Redesigning a helical minibinder against a DUF1801 domain protein

The target is a DUF1801 domain-containing protein from a Chloroflexota bacterium; the sequence used may be only one domain of it.

Target sequence: MSQDWSGPFAMRKPKPTRHAPAEVDEYLAAQAPVFRQTLAQLRDIITRVAPDCTERVAYRIPIFRLRKDFVAISAAKRHIGFHTMSKAIPVAMKDELKAQRIWVSGTTFHIKPGSDLPVELIEIALRARLAELAG

The binder is a minibinder of 89 residues, built from four helices.

Starting binder sequence: SEEELERILEYFYYRLIDALGDDEELEEVVLELFQDFVAENPENEENFEQFLADLDTFADLLIDDPEDRREFRRILREFRRRYREYRAQ

Structure prediction before any mutation:
């Protein structure tokens, strides 16, 4: 096997080609049951609020897209990430986030796997993001 | 030269990996982004700028600690500067 570059960038096997919904199905299936359940709930809410969005995996996480990237979800080591992809939304929602004890890092809400999902808070964030993308 | 570019990419790859600690999943994402960039035309400045934009998006989404995220982004700025010096030769 010949390589053009030495070190970590040595030629790697081709990336598999798959259609986008299968990628997200596979991502969820790979998660521990508690994480998978919460991620599936988030996916259902996202697609209900934005039925025209498409799904794909990028950066090894599910990303939901309208005319541009809308939101994303992830399984981290100790939390589930709901990525609003907006600096404004966590600021605008700080009172709700504090009341629900949801930690925010940058644009990301940290959700405890297996907890009751704060559905109304997630829907508020999703609709705020839709309004940003409409502008 | 290609050898010089490879040394630049390796240096910044390891600098970025160090900023992630021992998080294998995050390190694998960074490796995949580098491999994708190298597999295309890494001498193309527009490809390089897109590659940096992808690394910046990765940091926003997946680096939780704000200090680690800031360090990662500082390294990206150094990387851009060094790449542009290479391109100016």
């Amino acid at each position: 096997m010949s390589q053009d570059w030495s070190g970590p960038f040595a030629m790697r096997k081709p990336k598999p080609t798959r259609h986008a919904p299968a990628e997200v199905d596979e991502y969820l299936a790979a998660q521990a049951p508690v994480f998978r359940q919460t991620l599936a709930q988030l996916r259902d809410i996202i697609t209900r609020v934005a039925p025209d969005c498409t799904e794909r995996v990028a950066y090894r996480i599910p990303i939901f897209r309208l005319r541009k990237d809308f939101v994303a979800i992830s399984a981290a080591k100790r939390h589930i990430g709901f990525h609003t992809m907006s600096k404004a939304i966590p600021v605008a929602m700080k009172d709700e986030l504090k009341a629900q004890r949801i930690w925010v890092s940058g644009t990301t809400f940290h959700i405890k796997p297996g907890s009751d999902l704060p559905v109304e808070l997630i829907e508020i964030a999703l609709r705020a993001r839709l309004a940003e993308l409409a502008g | 030269s290609e050898e010089e570019l490879e040394r630049i990419l390796e240096y910044f790859y390891y600098r970025l990996i160090d900023a992630l600690g021992d998080d294998e999943e995050l390190e694998e994402v960074v490796l995949e982004l580098f491999q994708d960039f190298v597999a295309e035309n890494p001498e193309n400045e527009e490809n390089f700028e897109q590659f940096l934009a992808d690394l910046d998006t990765f940091a926003d989404l997946l680096i939780d600690d704000p200090e680690d995220r800031r360090e990662f982004r500082r390294i990206l700025r150094e990387f851009r500067r060094r790449y542009r010096e290479y391109r100016a030769q």

The site on the target has three neighboring parts. Near its start, a short helix offers Trp5, Pro8 and Phe9, a greasy, aromatic patch. Beside it lie strands and loops carrying Tyr59, Ile61, His83 and Met85. Around these sit many positive charges, among them Arg12, Arg60, Arg65, Arg67, Lys68 and Lys87, with Asp69 as a negative exception. In the starting model, helices 1 and 2 of the binder cover the aromatic patch, helix 2 also reaches target Arg60, and helix 3 lies over the strands. Every verdict on binding below rests on a computed score of a modelled interface, and the structures are models too; nothing here is measured.

Problem: Asp54 sits in helix 3 of the binder, and D54N swaps its negative charge for a neutral amide. Claim: the D54N variant and the best design so far, here the starting one, bind the target about equally. True or false?

Solution: False; the variant is predicted to bind worse, so the starting design stays the best so far. Asp54 only grazes target Tyr59, and Asn54 lightly touches Tyr59, Asp69 and Met85. The pose shifts as well: binder Glu32 gives up its salt bridge with target Arg60, though Asp36 gains a hydrogen bond to Tyr59. Asn54 probably offers too little, being small and uncharged, but the contacts explain the drop only in part.

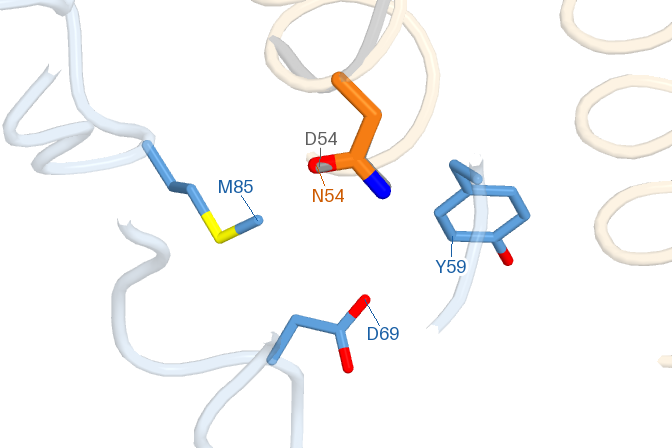
D54N, with the old binder laid onto the new pose: old side chain gray, new one orange, and target Tyr59, Asp69 and Met85 in blue. Throughout, dashed lines are the polar contacts of just the one model drawn; some don't hold up in repeat predictions, and the text doesn't count them.

Problem: Y13M falls in helix 1, and E32Q, F34K and D36S in helix 2. Assuming the Y13M + E32Q + F34K + D36S variant were built, would it beat the best design so far at binding the target?

Solution: Probably not; it is predicted to fall far short, and the starting design is kept. Before the change, binder Tyr13 rests on target Pro8 and Phe9, Phe34 on Phe9, Glu32 pairs with Arg60, and Asp36 comes near Lys15. Afterwards the model settles on no reliable placement, so no new contacts can be read. The set removes two aromatic rings from a greasy patch and two negative charges from a basic surface, which plausibly hurts, but no single mutation can be blamed.

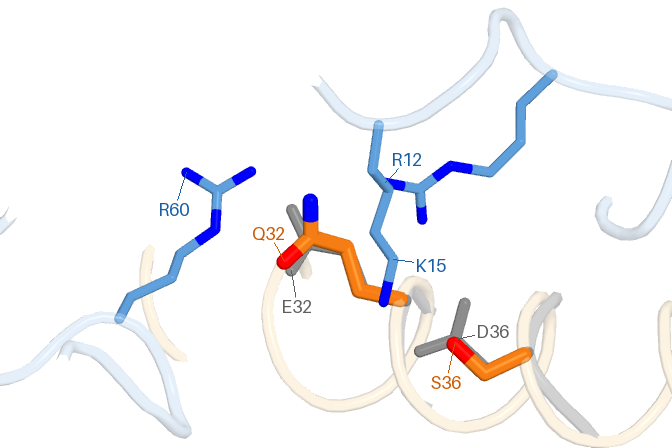
E32Q and D36S, with the variant laid onto the earlier design's pose, beside target Arg12, Lys15 and Arg60.

Problem: Leu61 lies in helix 3 of the binder, facing the target's strands. What's the binding outcome of L61M?

Solution: An improvement, by prediction, and the variant becomes the best design so far. Leu61 contacts target Tyr59, His83 and Met85. Met61 keeps all three and adds the target's own Ile61. The likely reason is that methionine is longer and more flexible than leucine, yet still greasy, so it covers more of this mostly nonpolar surface.

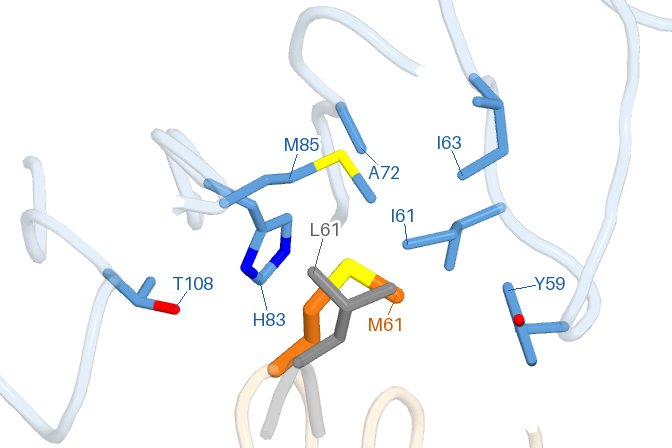
L61M beside target Tyr59, Ile61, Ile63, Ala72, His83, Met85 and Thr108.

Problem: Position 54 in helix 3 comes up again, this time with a full reversal of charge. Does D54R strengthen or weaken the complex with the target?

Solution: It is predicted to strengthen it, and D54R joins L61M in the best design so far. Where Asp54 just brushes target Tyr59, Arg54 packs against that ring, hydrogen-bonds to it and forms a salt bridge with target Asp69. It also comes close to target Arg65, a like charge. The pose shifts: binder Glu32 and Asp36 now reach Tyr59, while Glu28 leaves Arg60 and Val29 and Thr57 leave Tyr59. The new pairing of opposite charges with Asp69 probably outweighs the nearby repulsion.

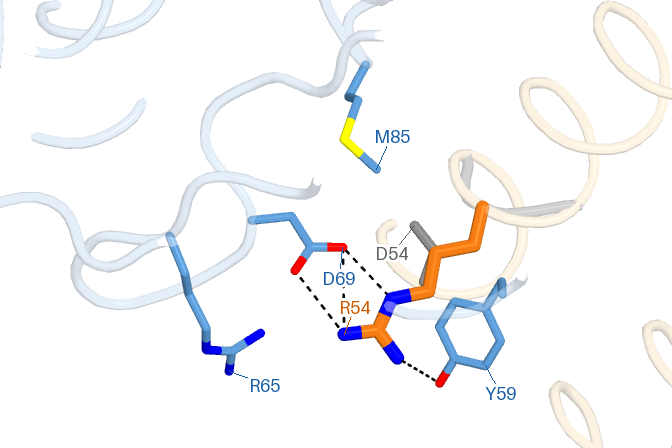
D54R, with the old binder laid onto the new pose, beside target Tyr59, Arg65, Asp69 and Met85.

Problem: E28D, in helix 2, keeps the negative charge but shortens the side chain. Is the E28D variant worse at binding than the best design so far?

Solution: No, the two are predicted to be comparable, and the best design so far is unchanged. Glu28 makes only a glancing contact with target Arg60, and Asp28 holds no lasting contact at all. With so little contact there to begin with, losing it probably costs little.

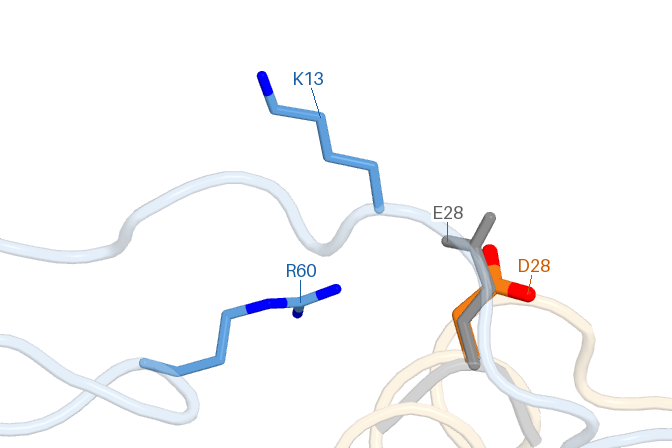
E28D beside target Lys13 and Arg60.

Problem: E28N, at the same place in helix 2, removes the charge altogether. Claim: the E28N variant and the best design so far bind the target about equally. True or false?

Solution: True, about equally, as far as the model can tell, so the mutation is not carried forward. Asn28 loses the faint touch on target Arg60, just as Asp28 does. Nearby, binder Gln35 picks up a hydrogen bond to the backbone of target Pro8. In this pose, position 28 seems to carry little of the binding, charged or not.

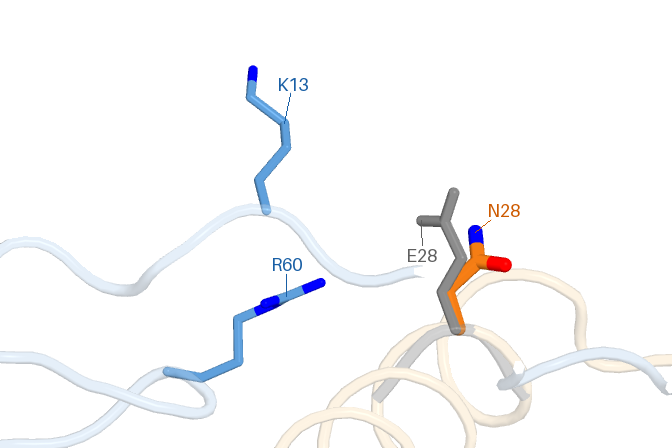
E28N beside target Lys13 and Arg60.

Problem: This set spans the binder: E10R in helix 1, L33K in helix 2, E46S in helix 3 and R69K in helix 4. Assuming the E10R + L33K + E46S + R69K variant were built, would it beat the best design so far at binding the target?

Solution: Probably not; the prediction is far worse, and the set is dropped. Glu10 rests on target Pro8, whereas Arg10 hydrogen-bonds to Ser6. Lys33 stays against Tyr59 as Leu33 does, and Lys69 still only skims the loop at Ser105 and Gly106. The clearest loss is at Glu46, whose salt bridges with target Arg67 and Lys68 vanish with Ser46. The pose also moves, and binder Glu32 and Asp36 come away from Tyr59. Losing the charge pairs at position 46 may well matter, but the four mutations are not separated.

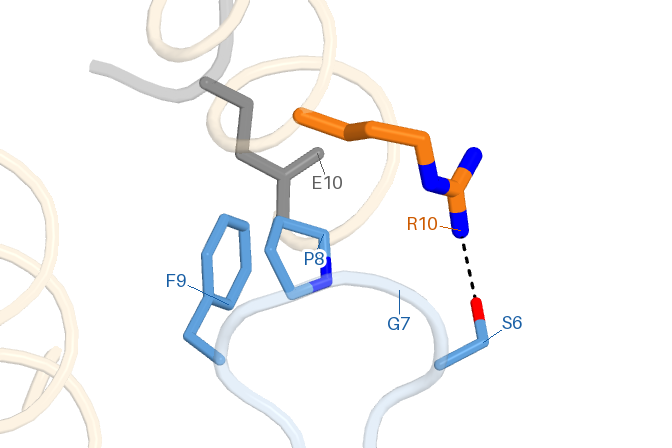
E10R beside target Ser6, Gly7, Pro8 and Phe9.

Problem: Glu32 sits in helix 2 of the binder, near basic residues of the target. What's the binding outcome of E32Q on its own?

Solution: No meaningful shift is predicted, and Glu32 stays. Glu32 forms a salt bridge with target Lys15 and lies against Tyr59. Gln32 keeps the Tyr59 contact and trades the salt bridge for a hydrogen bond to target Arg12. One polar contact seems to stand in for another.

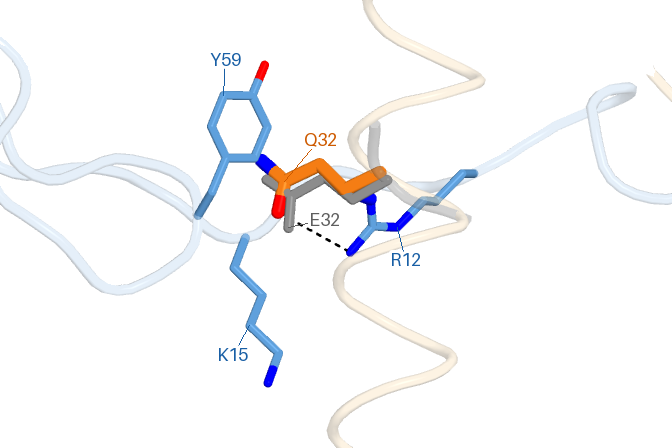
E32Q beside target Arg12, Lys15 and Tyr59.

Problem: L5F is in helix 1, L31I in helix 2, A53P in helix 3 and D64Y in the loop after it. Does L5F + L31I + A53P + D64Y strengthen or weaken the complex with the target?

Solution: It weakens it, and by a large margin in the prediction, so none of the four is kept. Phe5 in fact sits more firmly on target Trp5 than Leu5 does. Against that, Ile31 merely skims Pro8 and Phe9 where Leu31 packs on Pro8, Pro53 loosens the contact Ala53 has with Met85, and binder Asp60 loses His110. Tyr64 touches Lys77 as lightly as Asp64. Proline fits poorly inside a helix, so A53P is a natural suspect, though the set does not isolate it.

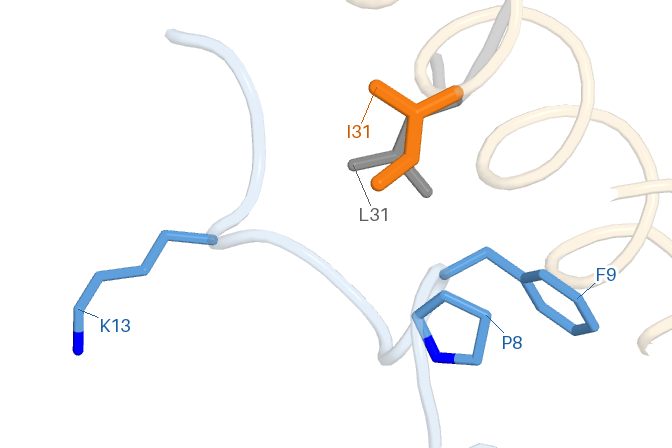
L31I beside target Pro8, Phe9 and Lys13.

Problem: Y13F is in helix 1, E28M and Q35T are in helix 2, and R73N is in helix 4. Is the Y13F + E28M + Q35T + R73N variant worse at binding than the best design so far?

Solution: Yes, far worse by prediction, and the best design so far stands. The binder now docks differently. Tyr13 covers target Pro8 and Phe9, but Phe13 ends up on Tyr59. Met28 lands on Ala76. Gln35, which packs on Phe9 and Arg12 and hydrogen-bonds to the backbone of Met11, becomes a Thr35 that just brushes His83. Arg73's hydrogen bond to Ser105 disappears with Asn73. Losing polar anchors at 35 and 73 may help unseat the binder, but the mutations cannot be told apart.

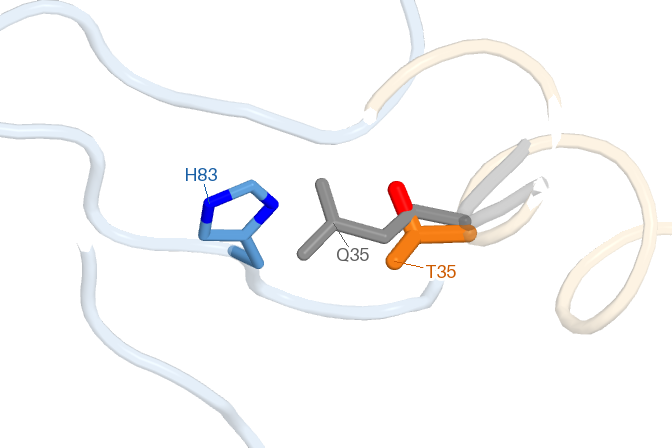
Q35T, with the old binder laid onto the new pose, beside target His83.

Problem: E6F is in helix 1, while L31P, D36E and V38D are all in helix 2. Claim: the E6F + L31P + D36E + V38D variant and the best design so far bind the target about equally. True or false?

Solution: False; the variant is predicted to bind far worse, and the best design so far is kept. Glu6 lies on target Trp5 and hydrogen-bonds to the backbone of Ser6, but Phe6 hardly meets Phe9. Pro31 loses Leu31's contact with Pro8, and Asp38 keeps Phe9 but not Trp5, both of which Val38 covers. Glu36 holds on to Tyr59 and swaps a salt bridge with Arg12 for one with Lys15. Binder Leu9, Glu10 and Tyr13 also lose contacts on the aromatic patch. A proline within helix 2 and a charge placed against greasy residues are both plausible causes, with no way to choose between them here.

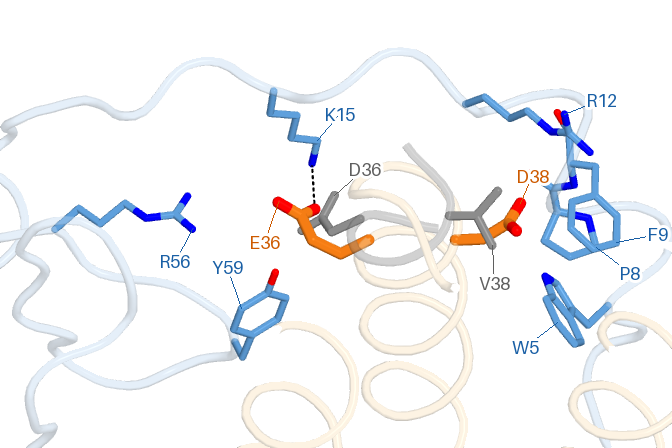
D36E and V38D beside target Trp5, Pro8, Phe9, Arg12, Lys15, Arg56 and Tyr59.

Problem: L31G strips a side chain from helix 2, and D64Y puts an aromatic ring in the loop after helix 3. Assuming the L31G + D64Y variant were built, would it beat the best design so far at binding the target?

Solution: Probably not; the prediction has them even, so neither mutation is adopted. Leu31 packs on target Pro8, while Gly31 just skims Phe9 and Arg12. Tyr64 settles on Lys77, which Asp64 scarcely meets. In helix 1, Leu5 and Glu6 gain Met1, but Glu6 loses its hydrogen bond to the backbone of Ser6 and Leu9 leaves Phe9. Gains and losses may simply cancel.

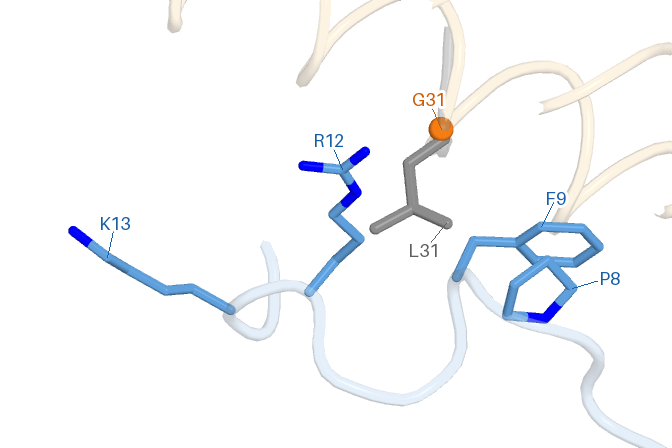
L31G beside target Pro8, Phe9, Arg12 and Lys13.

Problem: E6Q neutralizes a charge in helix 1, and N47R adds one in helix 3. What's the binding outcome of E6Q + N47R?

Solution: A reduction, and a large one by prediction, so the best design so far does not change. Gln6 keeps Glu6's contact with target Trp5 and its hydrogen bond to the backbone of Ser6, and adds another to Ser6 itself. Neither Asn47 nor Arg47 holds a steady contact. Nearby, binder Gln50 loses a hydrogen bond to the backbone of Asp69, while Asp64 gains Lys77. These changes do not account for so large a drop.

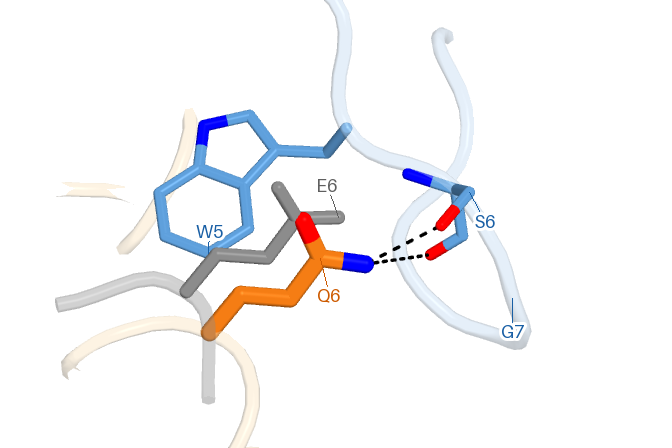
E6Q beside target Trp5, Ser6 and Gly7.

Problem: E10D, in helix 1, shortens an acidic side chain and keeps its charge. Does E10D strengthen or weaken the complex with the target?

Solution: It is predicted to do neither, and Glu10 remains. Glu10 rests on target Pro8, and the shorter Asp10 has no steady contact. That single touch appears to add little to the modelled binding.

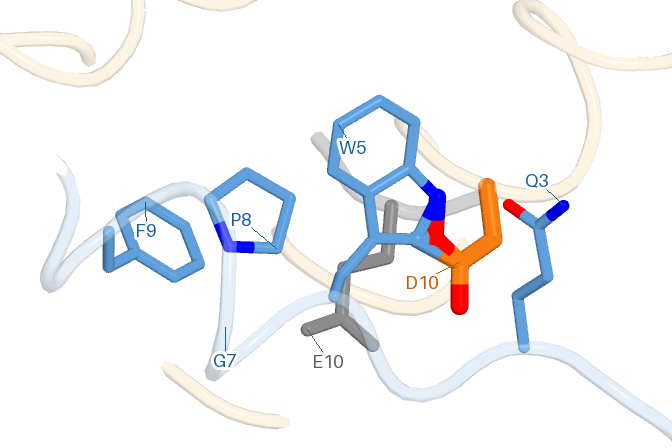
E10D beside target Gln3, Trp5, Gly7, Pro8 and Phe9.

Problem: E28W and F34I are in helix 2, and E46L and M61I in helix 3. Is the E28W + F34I + E46L + M61I variant worse at binding than the best design so far?

Solution: Yes, far worse in the prediction, and all four are left out. Trp28 gains only a faint contact with target Lys13, and Ile34 stays on Phe9 as Phe34 does. Ile61 keeps the target's Ile61 but exchanges Ser74 for His83. Leu46 loses both salt bridges that Glu46 makes with Arg67 and Lys68, and binder Asp36 loses its own with Arg12. Fewer charge pairs on a basic surface may explain part of the fall, though the mutations are not separated.

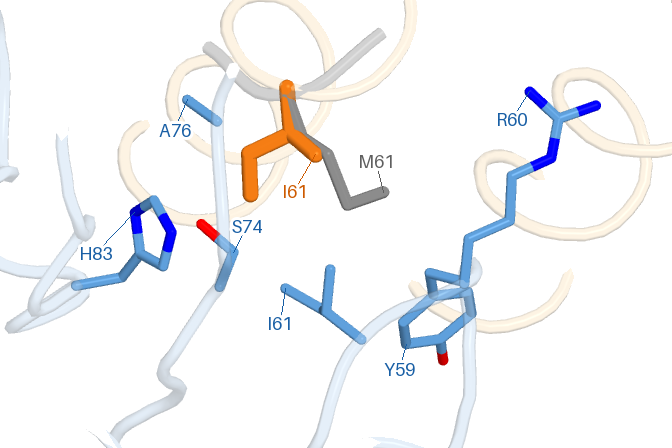
M61I beside target Tyr59, Arg60, Ile61, Ser74, Ala76 and His83.

Problem: Glu2 sits at the start of helix 1, at the edge of the interface. Claim: the E2D variant and the best design so far bind the target about equally. True or false?

Solution: True, about equally, by prediction, and Glu2 is retained. Glu2 touches target Met1 and Ser2; the shorter Asp2 keeps only Met1. The lost contact is small, and so, it seems, is its worth.

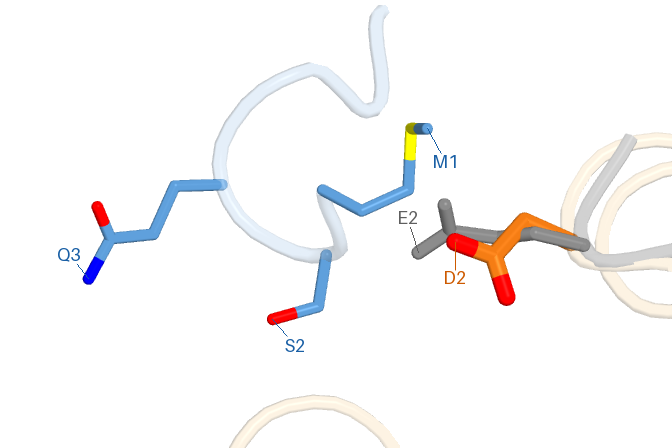
E2D beside target Met1, Ser2 and Gln3.

Problem: L62F, late in helix 3, and D64Y, in the loop just after it, each bring in an aromatic ring. Assuming the L62F + D64Y variant were built, would it beat the best design so far at binding the target?

Solution: Most likely, yes, according to the prediction, and both mutations enter the best design so far. Leu62 has no steady partner, while Phe62 packs on target Arg60. Tyr64 packs on Lys77, which Asp64 only brushes. Binder Val29 also gains Tyr59, and Gln50 gains Lys68. Aromatic rings often sit well against positively charged side chains, which fits both new contacts, but the pair is not split.

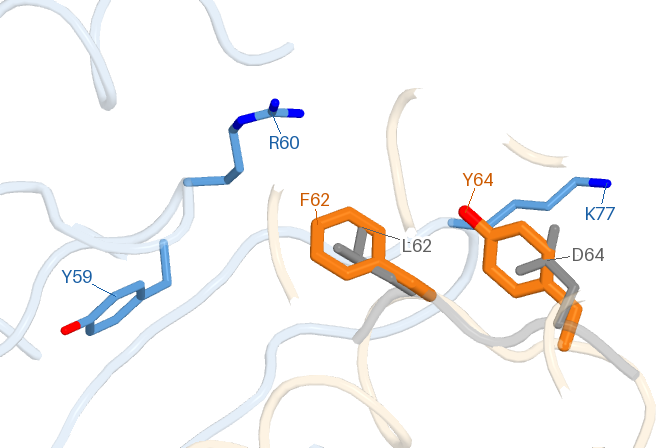
L62F and D64Y beside target Tyr59, Arg60 and Lys77.

Problem: E6Q is in helix 1, L31G in helix 2, R54H in helix 3 and R84N in helix 4. What's the binding outcome of E6Q + L31G + R54H + R84N?

Solution: An improvement, by prediction, and all four mutations are carried forward. Gln6 keeps target Trp5 but loses Glu6's hydrogen bonds at Ser6, and Gly31 gives up Pro8. Position 84 has no steady contact before or after. His54 gives up Arg54's salt bridge with Asp69 but hydrogen-bonds to that residue, and it packs on Tyr59, Ile63, Asp69 and Met85. Binder Gln50 adds a hydrogen bond to Asp69. One plausible gain is that His54 spreads over more of the surface without a full positive charge beside Arg65, but the set leaves this unproven.

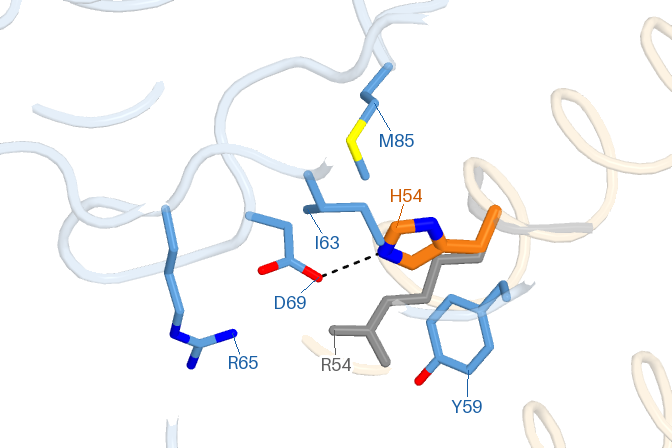
R54H beside target Tyr59, Ile63, Arg65, Asp69 and Met85.

This variant is the overall best, predicted to be far better than the starting design. It differs from the start by E6Q, L31G, D54H, L61M, L62F, D64Y and R84N.

Final binder sequence: SEEELQRILEYFYYRLIDALGDDEELEEVVGELFQDFVAENPENEENFEQFLAHLDTFADMFIYDPEDRREFRRILREFRRRYNEYRAQ

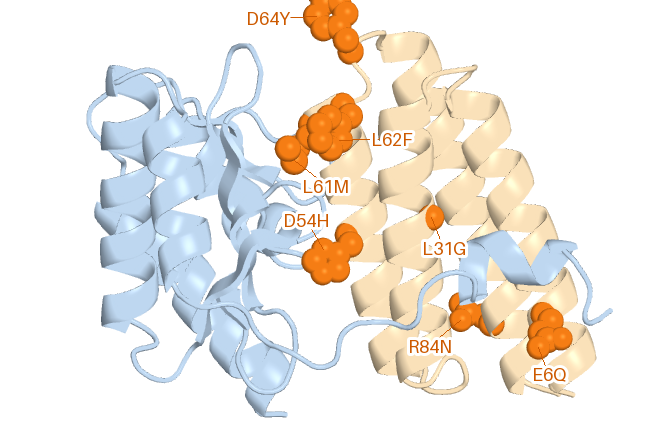
The whole final complex, with the target pale blue, the binder pale orange, and the side chains that differ from the start as orange spheres.

What does this target want from a binder? The predictions favor greasy and aromatic side chains over its Pro8 and Phe9, supplied here by Leu9, Tyr13, Phe34 and Val38. Over the strands, position 61 favors a long, flexible, nonpolar side chain: methionine beats leucine alone, while isoleucine appears only in a set that fails. Position 54 favors a side chain that can both cover Tyr59 and engage Asp69. Arginine does so on its own, histidine does so within a successful set, and asparagine falls short.

The basic rim favors acidic partners, above all Glu46 facing Arg67 and Lys68; both sets that remove it are predicted to do far worse, though other mutations come with them. Not every acid counts equally, since positions 2, 10, 28 and 32 each tolerate a modest single change. An aromatic ring at 62, over Arg60, looks useful, but it is tested only together with Tyr64.

What to avoid is less certain, because the large drops all come from combined mutations. Proline within helix 2 or helix 3 appears only in such sets, as do a lysine in place of Phe34 and an aspartate in place of Val38. Glycine at 31 is tolerated in two sets, so that leucine seems dispensable. Gln6 occurs in one set that fails and one that succeeds, so its own effect stays open.